A nanobody against a bacterial DUF2249 protein

How does a protein get a grip on a surface where charged and oily groups sit side by side? That was the chemical problem at this site on a bacterial DUF2249 domain-containing protein. Leucines and a phenylalanine lay among acidic and basic side chains, and covering such a patch means displacing water that the charges would prefer to keep. Every structure and binding effect described here was a model prediction, and none was an experimental finding.

The target, possibly one domain of a larger protein, had this sequence: MSQAVTNDLDVRLLAPRDKHATIFARLLELTPGDALRIFNDHDPKPLQYQLQAEHAGEFSWEPEQQGPEEWIIRIRRVISAA

The starting binder was a nanobody of 121 residues: QVQLVESGGGLVQAGDSLRLSCAASGLTDNNYIFGWFRQAPGREREFVASINWKRGITYGTDSVKGRFAISRDNAKNTMYLQMNSLKPEDTAVYYCAAKRSTSSSDEYQYWGQGTQVTVSS

Folding the sequences together gives this model.
């Protein structure tokens, strides 16, 4: 059984104007079963709501740490049945 | 408060490598994000690379991807920018900068004085 790969992205490292495009490019490049783990200084609710609205069923939202100073969320690309 | 001092700039030939250093003092903990920026004459300051001080996670802009690598040495409170395969278009004043990783602001609060890098053909 192959290991799922997790890639780290600290959102705070990105320029503000590049955040949206960078995050979504990384998510859409994920192989099914792999995850992007994001680090942030606040609860990224806008991102969560956008994924629910625009990519329903495509990603799972798996919190690893929920503050108070740092939020760590694992966002996994759902495996599609072939 | 937090003070940043760059060093390691100079005149080099295209294709050469150069390592910049950023010595930091006054850090209260490891909850900082550090970045390198550069500014060529007549151009706006542009982002080059950044690093989460605590975790070592890095990010670099597409224009330097694969050529520049950011790193840090927590024991020396020093950040580095390894610049390989330098091109004349990399000529600029290079600045190190820092911000609190727990801040909601996207702006870097602390800045060094800059170090000149000149790459001749």
């Amino acid at each position: 059984m192959s290991q799922a790969v997790t890639n780290d992205l600290d959102v705070r490292l990105l320029a503000p104007r590049d955040k949206h495009a960078t995050i979504f490019a990384r998510l859409l490049e994920l192989t099914p079963g792999d995850a992007l783990r994001i680090f942030n200084d606040h609860d990224p609710k806008p991102l969560q709501y956008q994924l629910q609205a625009e990519h329903a069923g495509e990603f799972s939202w798996e919190p690893e740490q929920q503050g108070p100073e740092e939020w760590i969320i694992r966002i996994r690309r759902v495996i599609s049945a072939a | 408060q937090v003070q940043l001092v760059e060093s390691g700039g100079g005149l080099v030939q295209a294709g050469d490598s150069l390592r910049l250093s950023c010595a930091a003092s006054g850090l209260t903990d490891n909850n900082y994000i550090f970045g390198w920026f550069r500014q060529a004459p007549g151009r706006e300051r542009e982002f080059v690379a950044s690093i989460n001080w605590k975790r070592g996670i890095t990010y670099g802009t597409d224009s330097v991807k694969g050529r520049f690598a950011i790193s840090r040495d927590n024991a020396k409170n020093t950040m580095y920018l390894q610049m390989n395969s330098l091109k004349p278009e990399d000529t600029a004043v290079y600045y190190c900068a820092a911000k609190r990783s727990t801040s909601s602001s996207d702006e870097y609060q602390y800045w060094g004085q800059g170090t000149q890098v000149t790459v001749s053909s």

Numbering runs sequentially along each chain, without an antibody scheme. Each variant was built on the best design so far, the parent, and compared with it.

With I51->P in the binder's CDR2, predicted binding weakened sharply. I51 had only grazed the target's L13, yet the proline variant could not be placed reliably on the target. So slight a contact hardly explained the loss. Proline lacks an amide hydrogen and restricts the backbone, so it may have distorted the stretch that presented the neighbouring contact residues.

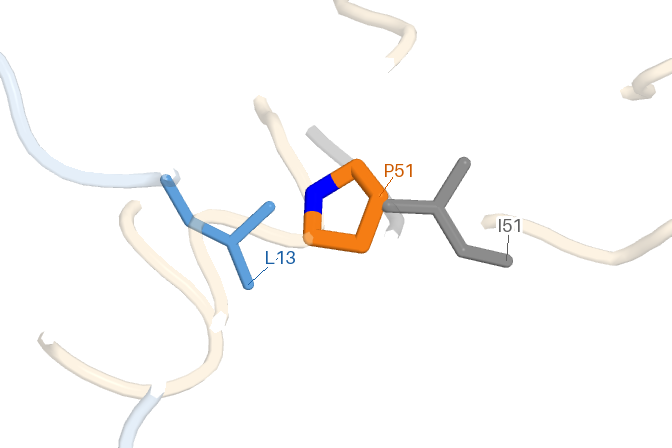
I51->P near target L13, laid onto the parent's pose, with the old side chain gray, the new one orange and the target's residues blue. The close-ups each come from a single predicted structure, whose polar contacts are dashed; the text counts only contacts that most of the models share.

The D106->N variant, altered in CDR3, was set against the parent, and its predicted binding was far inferior. The aspartate had rested against target P16 and formed a salt bridge with target K19. With asparagine, no dependable pose emerged. The two side chains are nearly the same size, which suggested that the negative charge was what mattered.

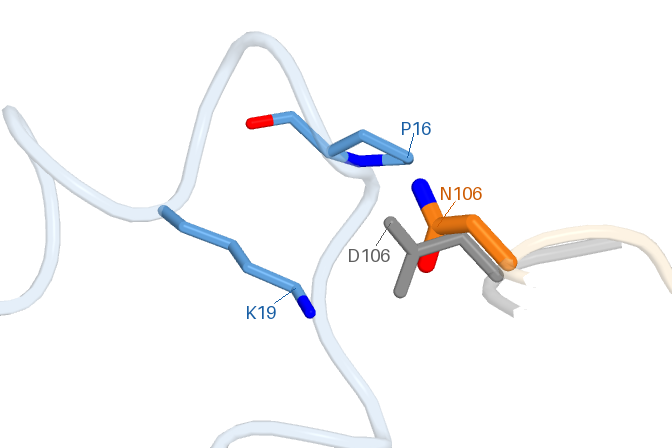
D106->N laid onto the parent's pose, with target P16 and K19.

Modelling I57->S together with D106->S suggested poorer binding, and the pose was again uncertain. In CDR2, I57 had lain against the target's D8, L13 and F39. Serine offered much less nonpolar surface there, and at 106 it could not supply the charge that paired with K19. Either loss could have been responsible.

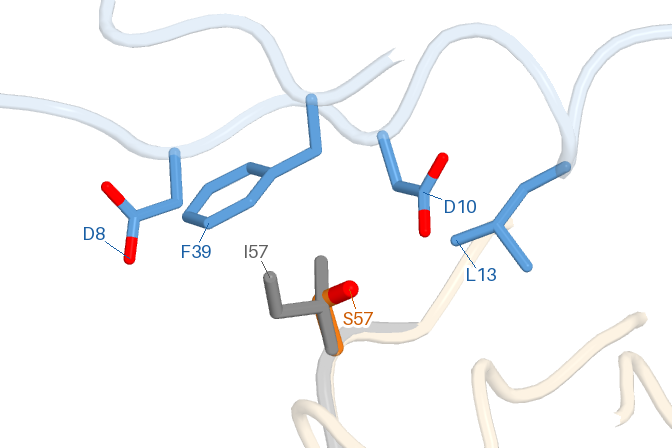
I57->S laid onto the parent's pose, with target D8, D10, L13 and F39.

With S101->K in place in CDR3, the binder was predicted to underperform the parent by a wide margin. S101 had used its backbone to hydrogen-bond to target R12, and the variant had no trustworthy pose. A side chain can matter even when the backbone makes the bond: a long, positive lysine may have been hard to accommodate beside an arginine.

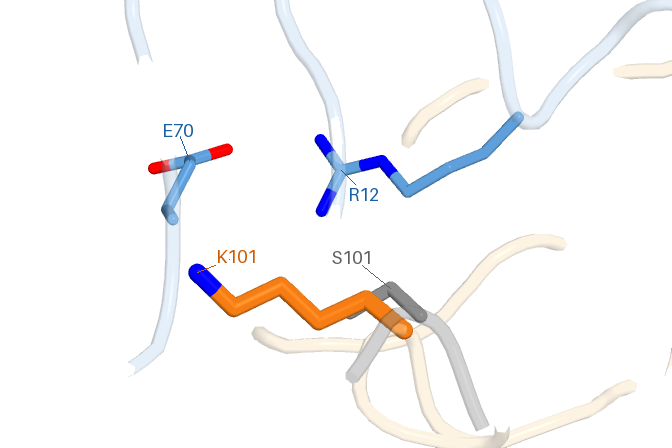
S101->K with target R12 and E70.

After N52->L and I57->L, both in CDR2, the binder was expected to hold the target far more loosely than the parent did. N52 had hydrogen-bonded to target D10, which a leucine side chain cannot do. At 57, leucine kept the oily character but moved the branch point, possibly spoiling the fit against L13 and F39. The model settled on no clear pose, and the two effects could not be separated.

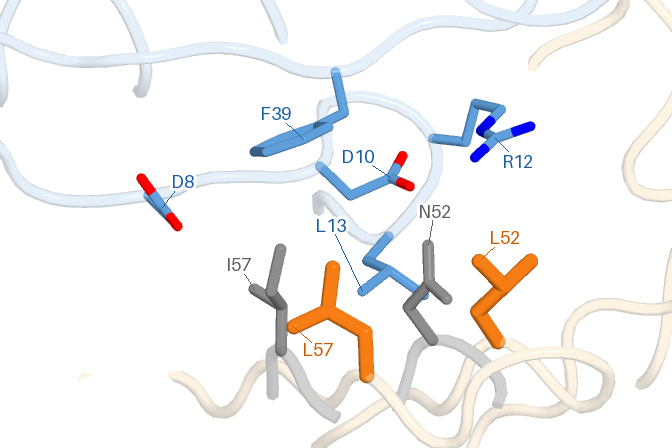
N52->L and I57->L with target D8, D10, R12, L13 and F39.

With S104->G in CDR3, predicted binding improved. The serine had only brushed target D41, whereas the glycine made a hydrogen bond to it through its own backbone. Removing the side chain perhaps let the loop settle where that bond could form. This variant became the parent.

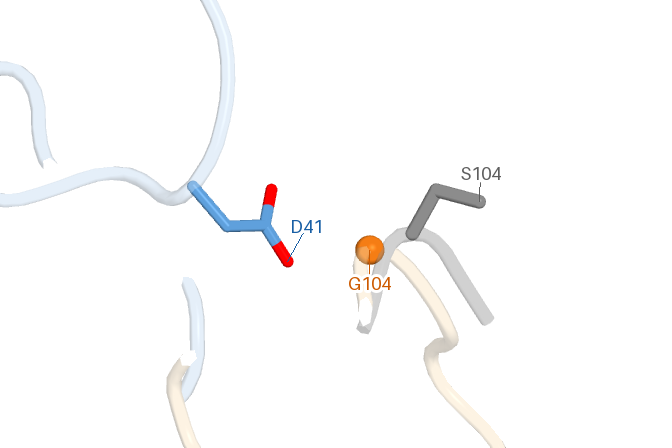
S104->G with target D41.

Set against that parent, the R55->Y variant in CDR2 had superior predicted binding. Arginine had leaned on target F39 and made a salt bridge with target E70. Tyrosine lay against both residues and hydrogen-bonded to E70. It seemed to suit this mixed patch by offering a ring to the phenylalanine and a hydroxyl to the carboxylate, enough to outweigh an exposed salt bridge. Y55 was carried forward alongside G104.

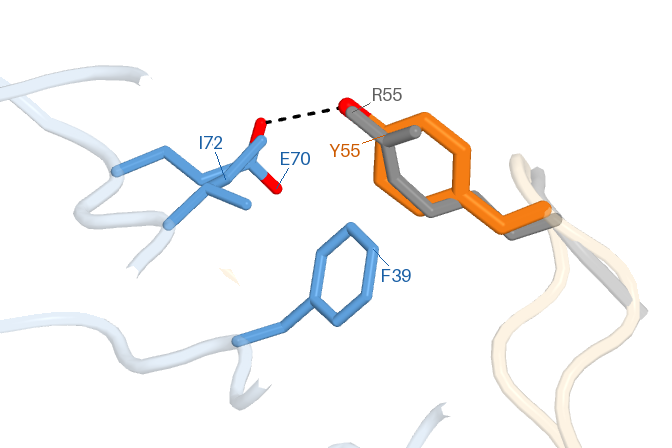
R55->Y with target F39, E70 and I72.

Evaluating Y55->S with S101->K suggested much poorer binding. The parent's contacts from Y55 to F39 and E70, and from S101 to R12, gave way to an unresolved pose. Since S101->K had already produced a large predicted loss alone, this said little about serine at 55.

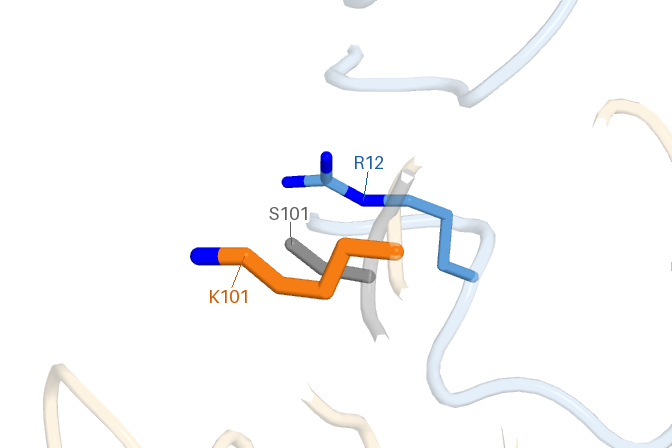
S101->K with target R12.

With Y59->E in CDR2, the binder was predicted to fall far short of the parent. The tyrosine had covered the target's L13 and L14, and the glutamate variant found no convincing placement. The likely trouble was exchanging a broad ring for a carboxylate, which is costly to strip of water and gains nothing comparable from leucines.

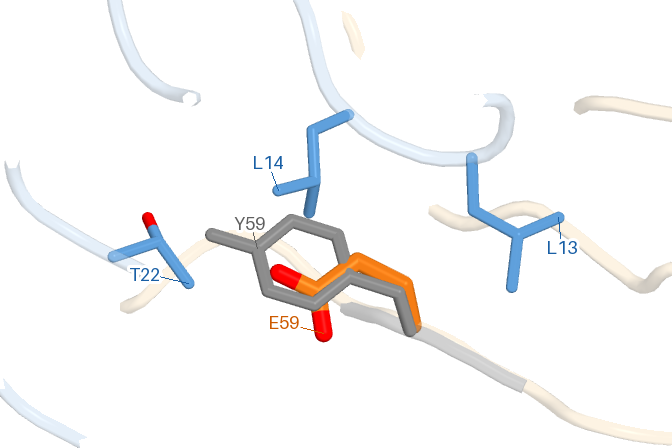
Y59->E laid onto the parent's pose, with target L13, L14 and T22.

After S50->G in CDR2, the modelled binder held on about as tightly as the parent. S50 had touched target L13 and hydrogen-bonded to its backbone. Glycine kept only a faint contact, and the binder's I57 lost its contact with L13 too. Those interactions were apparently dispensable, or offset in some way the contacts did not show. The parent stayed as it was.

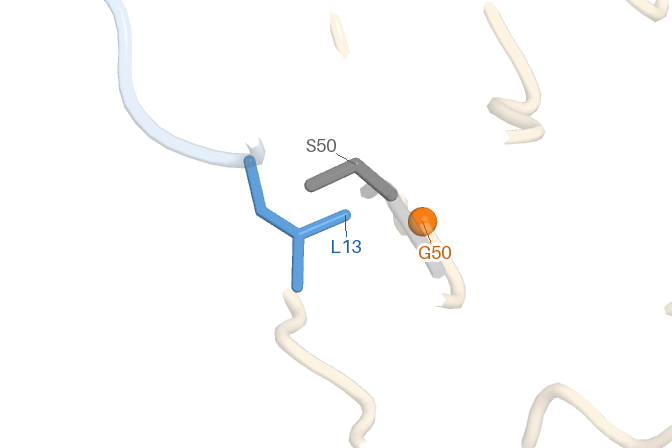
S50->G with target L13.

With S101->R and T102->I in CDR3, predicted binding weakened greatly. The arginine formed salt bridges with target D10 and E70, but the backbone bond from 101 to R12 was gone. T102 had sat against target E69, while isoleucine only skimmed R12 and D41. Whichever substitution was chiefly responsible, the new salt bridges did not make up the difference.

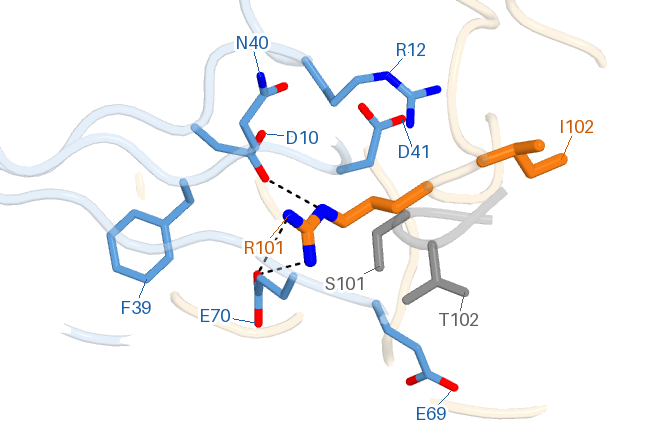
S101->R and T102->I with target D10, R12, D41, E69 and E70.

The variant combining S50->G and N52->S proved superior to the parent in predicted binding. As before, G50 scarcely reached L13, and I57 lost touch with it. S52 kept the hydrogen bond to D10 and also nestled against that residue, while the binder's K54 gained a salt bridge with E70. Because S50->G alone had been neutral on this same parent, the gain pointed to N52->S, alone or in concert with the glycine. A shorter polar side chain may have let CDR2 sit closer. Both substitutions were carried forward.

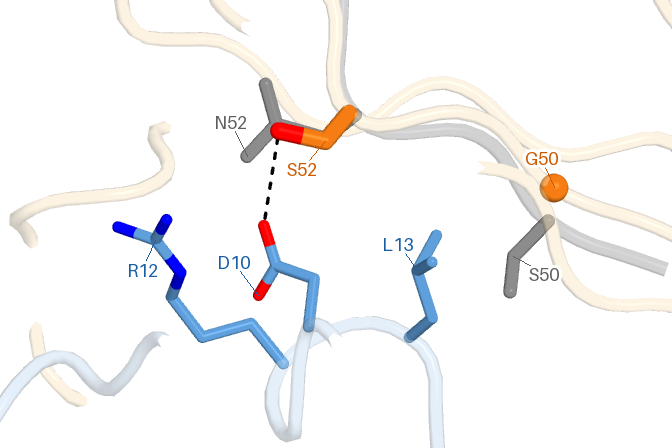
S50->G and N52->S with target D10, R12 and L13.

Modelling S105->T in CDR3 suggested essentially unchanged binding. Serine and threonine alike made only glancing contact with D41, so the extra methyl group seemed to have little to act on. The parent kept its serine.

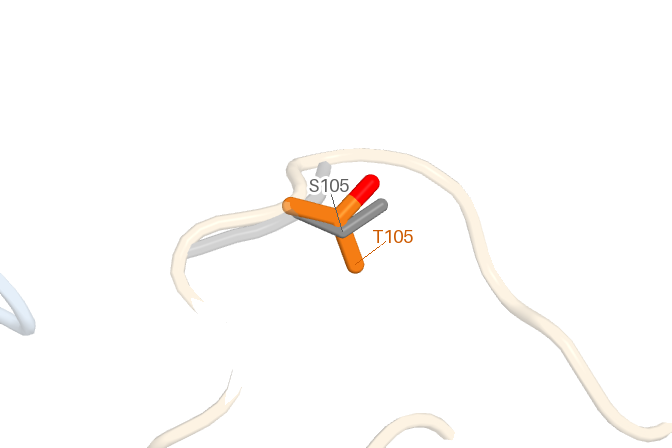
S105->T, with no target residue close enough to be drawn.

With S101->Q in place, the binder was expected to underperform the parent. S101 by now lay against R12 as well as bonding to it through the backbone. Glutamine stayed against R12 and added a hydrogen bond to E70, but lost that backbone bond. Glutamine is neutral, so charge alone could not explain the pattern at 101. Length was what it shared with lysine and arginine.

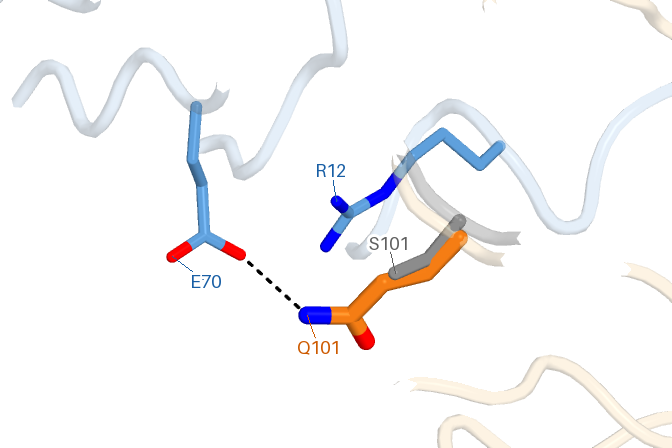
S101->Q with target R12 and E70.

After K54->R in CDR2 and T102->G in CDR3, the predicted grip was far looser than the parent's. Arginine preserved the salt bridge with E70. Glycine gave up the threonine's contact with E69 and only grazed D41, while S101 traded its backbone bond to R12 for a different hydrogen bond to that residue. This hinted at a shift in CDR3, although neither substitution was tested alone.

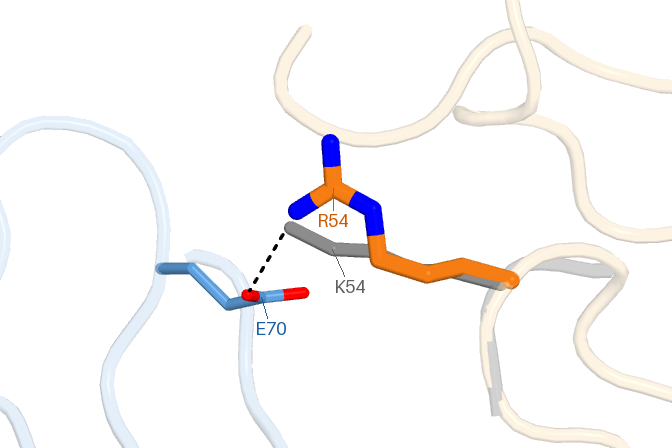
K54->R with target E70.

With F34->V in CDR1 and G104->K in CDR3, predicted binding held steady. F34 had made marginal contact with L13, and valine made no lasting contact with the target. K104 hydrogen-bonded to the backbone of D41, replacing the bond from the glycine's backbone, and K54 lost its salt bridge with E70. Gains and losses may have cancelled, but glycine was evidently not the only way to engage D41. Neither substitution was kept.

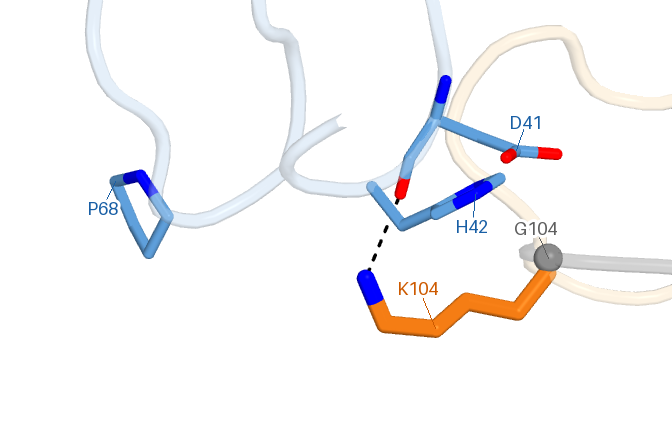
G104->K with target D41, H42 and P68.

The best design overall therefore carried S50->G, N52->S, R55->Y and S104->G. Its predicted binding was far better than that of the starting nanobody, and its interface was modelled with confidence.

Its sequence was: QVQLVESGGGLVQAGDSLRLSCAASGLTDNNYIFGWFRQAPGREREFVAGISWKYGITYGTDSVKGRFAISRDNAKNTMYLQMNSLKPEDTAVYYCAAKRSTSGSDEYQYWGQGTQVTVSS

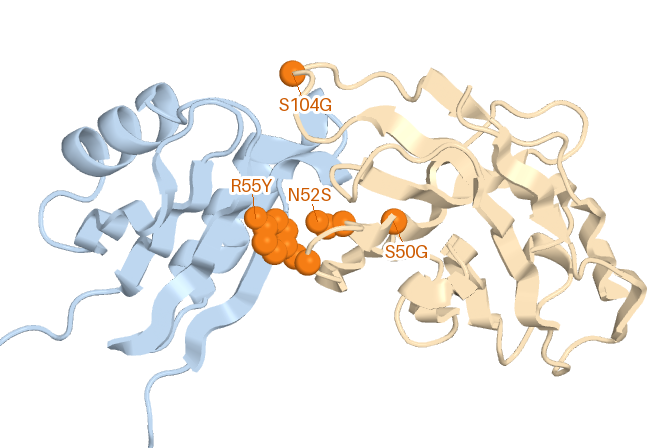
The whole final complex, with the target pale blue, the binder pale orange and the side chains that differ from the start as orange spheres.

So what did this target want? On the CDR2 side, the predictions favored nonpolar surface with well-placed polar groups. Binder Y59 covered target L13 and L14, I57 lay along D8, L9, D10 and F39, and Y55 served both F39 and E70. A small hydrogen-bonding residue at 52 suited D10, with K54 supplying a further partner for E70. From CDR1, I33 rested against R12 and L13, though it was never varied.

In CDR3, the predictions favored a negative charge at 106 facing target K19, a small serine at 101 with its backbone bonded to R12, and a residue at 104 able to hydrogen-bond to D41. K99, also untested, bonded to the backbone of R12, and T102 against E69 looked worth keeping, though it was changed only in pairs. Positions 50 and 105 tolerated the small changes tried. The predictions argued against proline at 51, a carboxylate at 59, a neutral residue at 106 and long side chains at 101, even when those brought new polar contacts.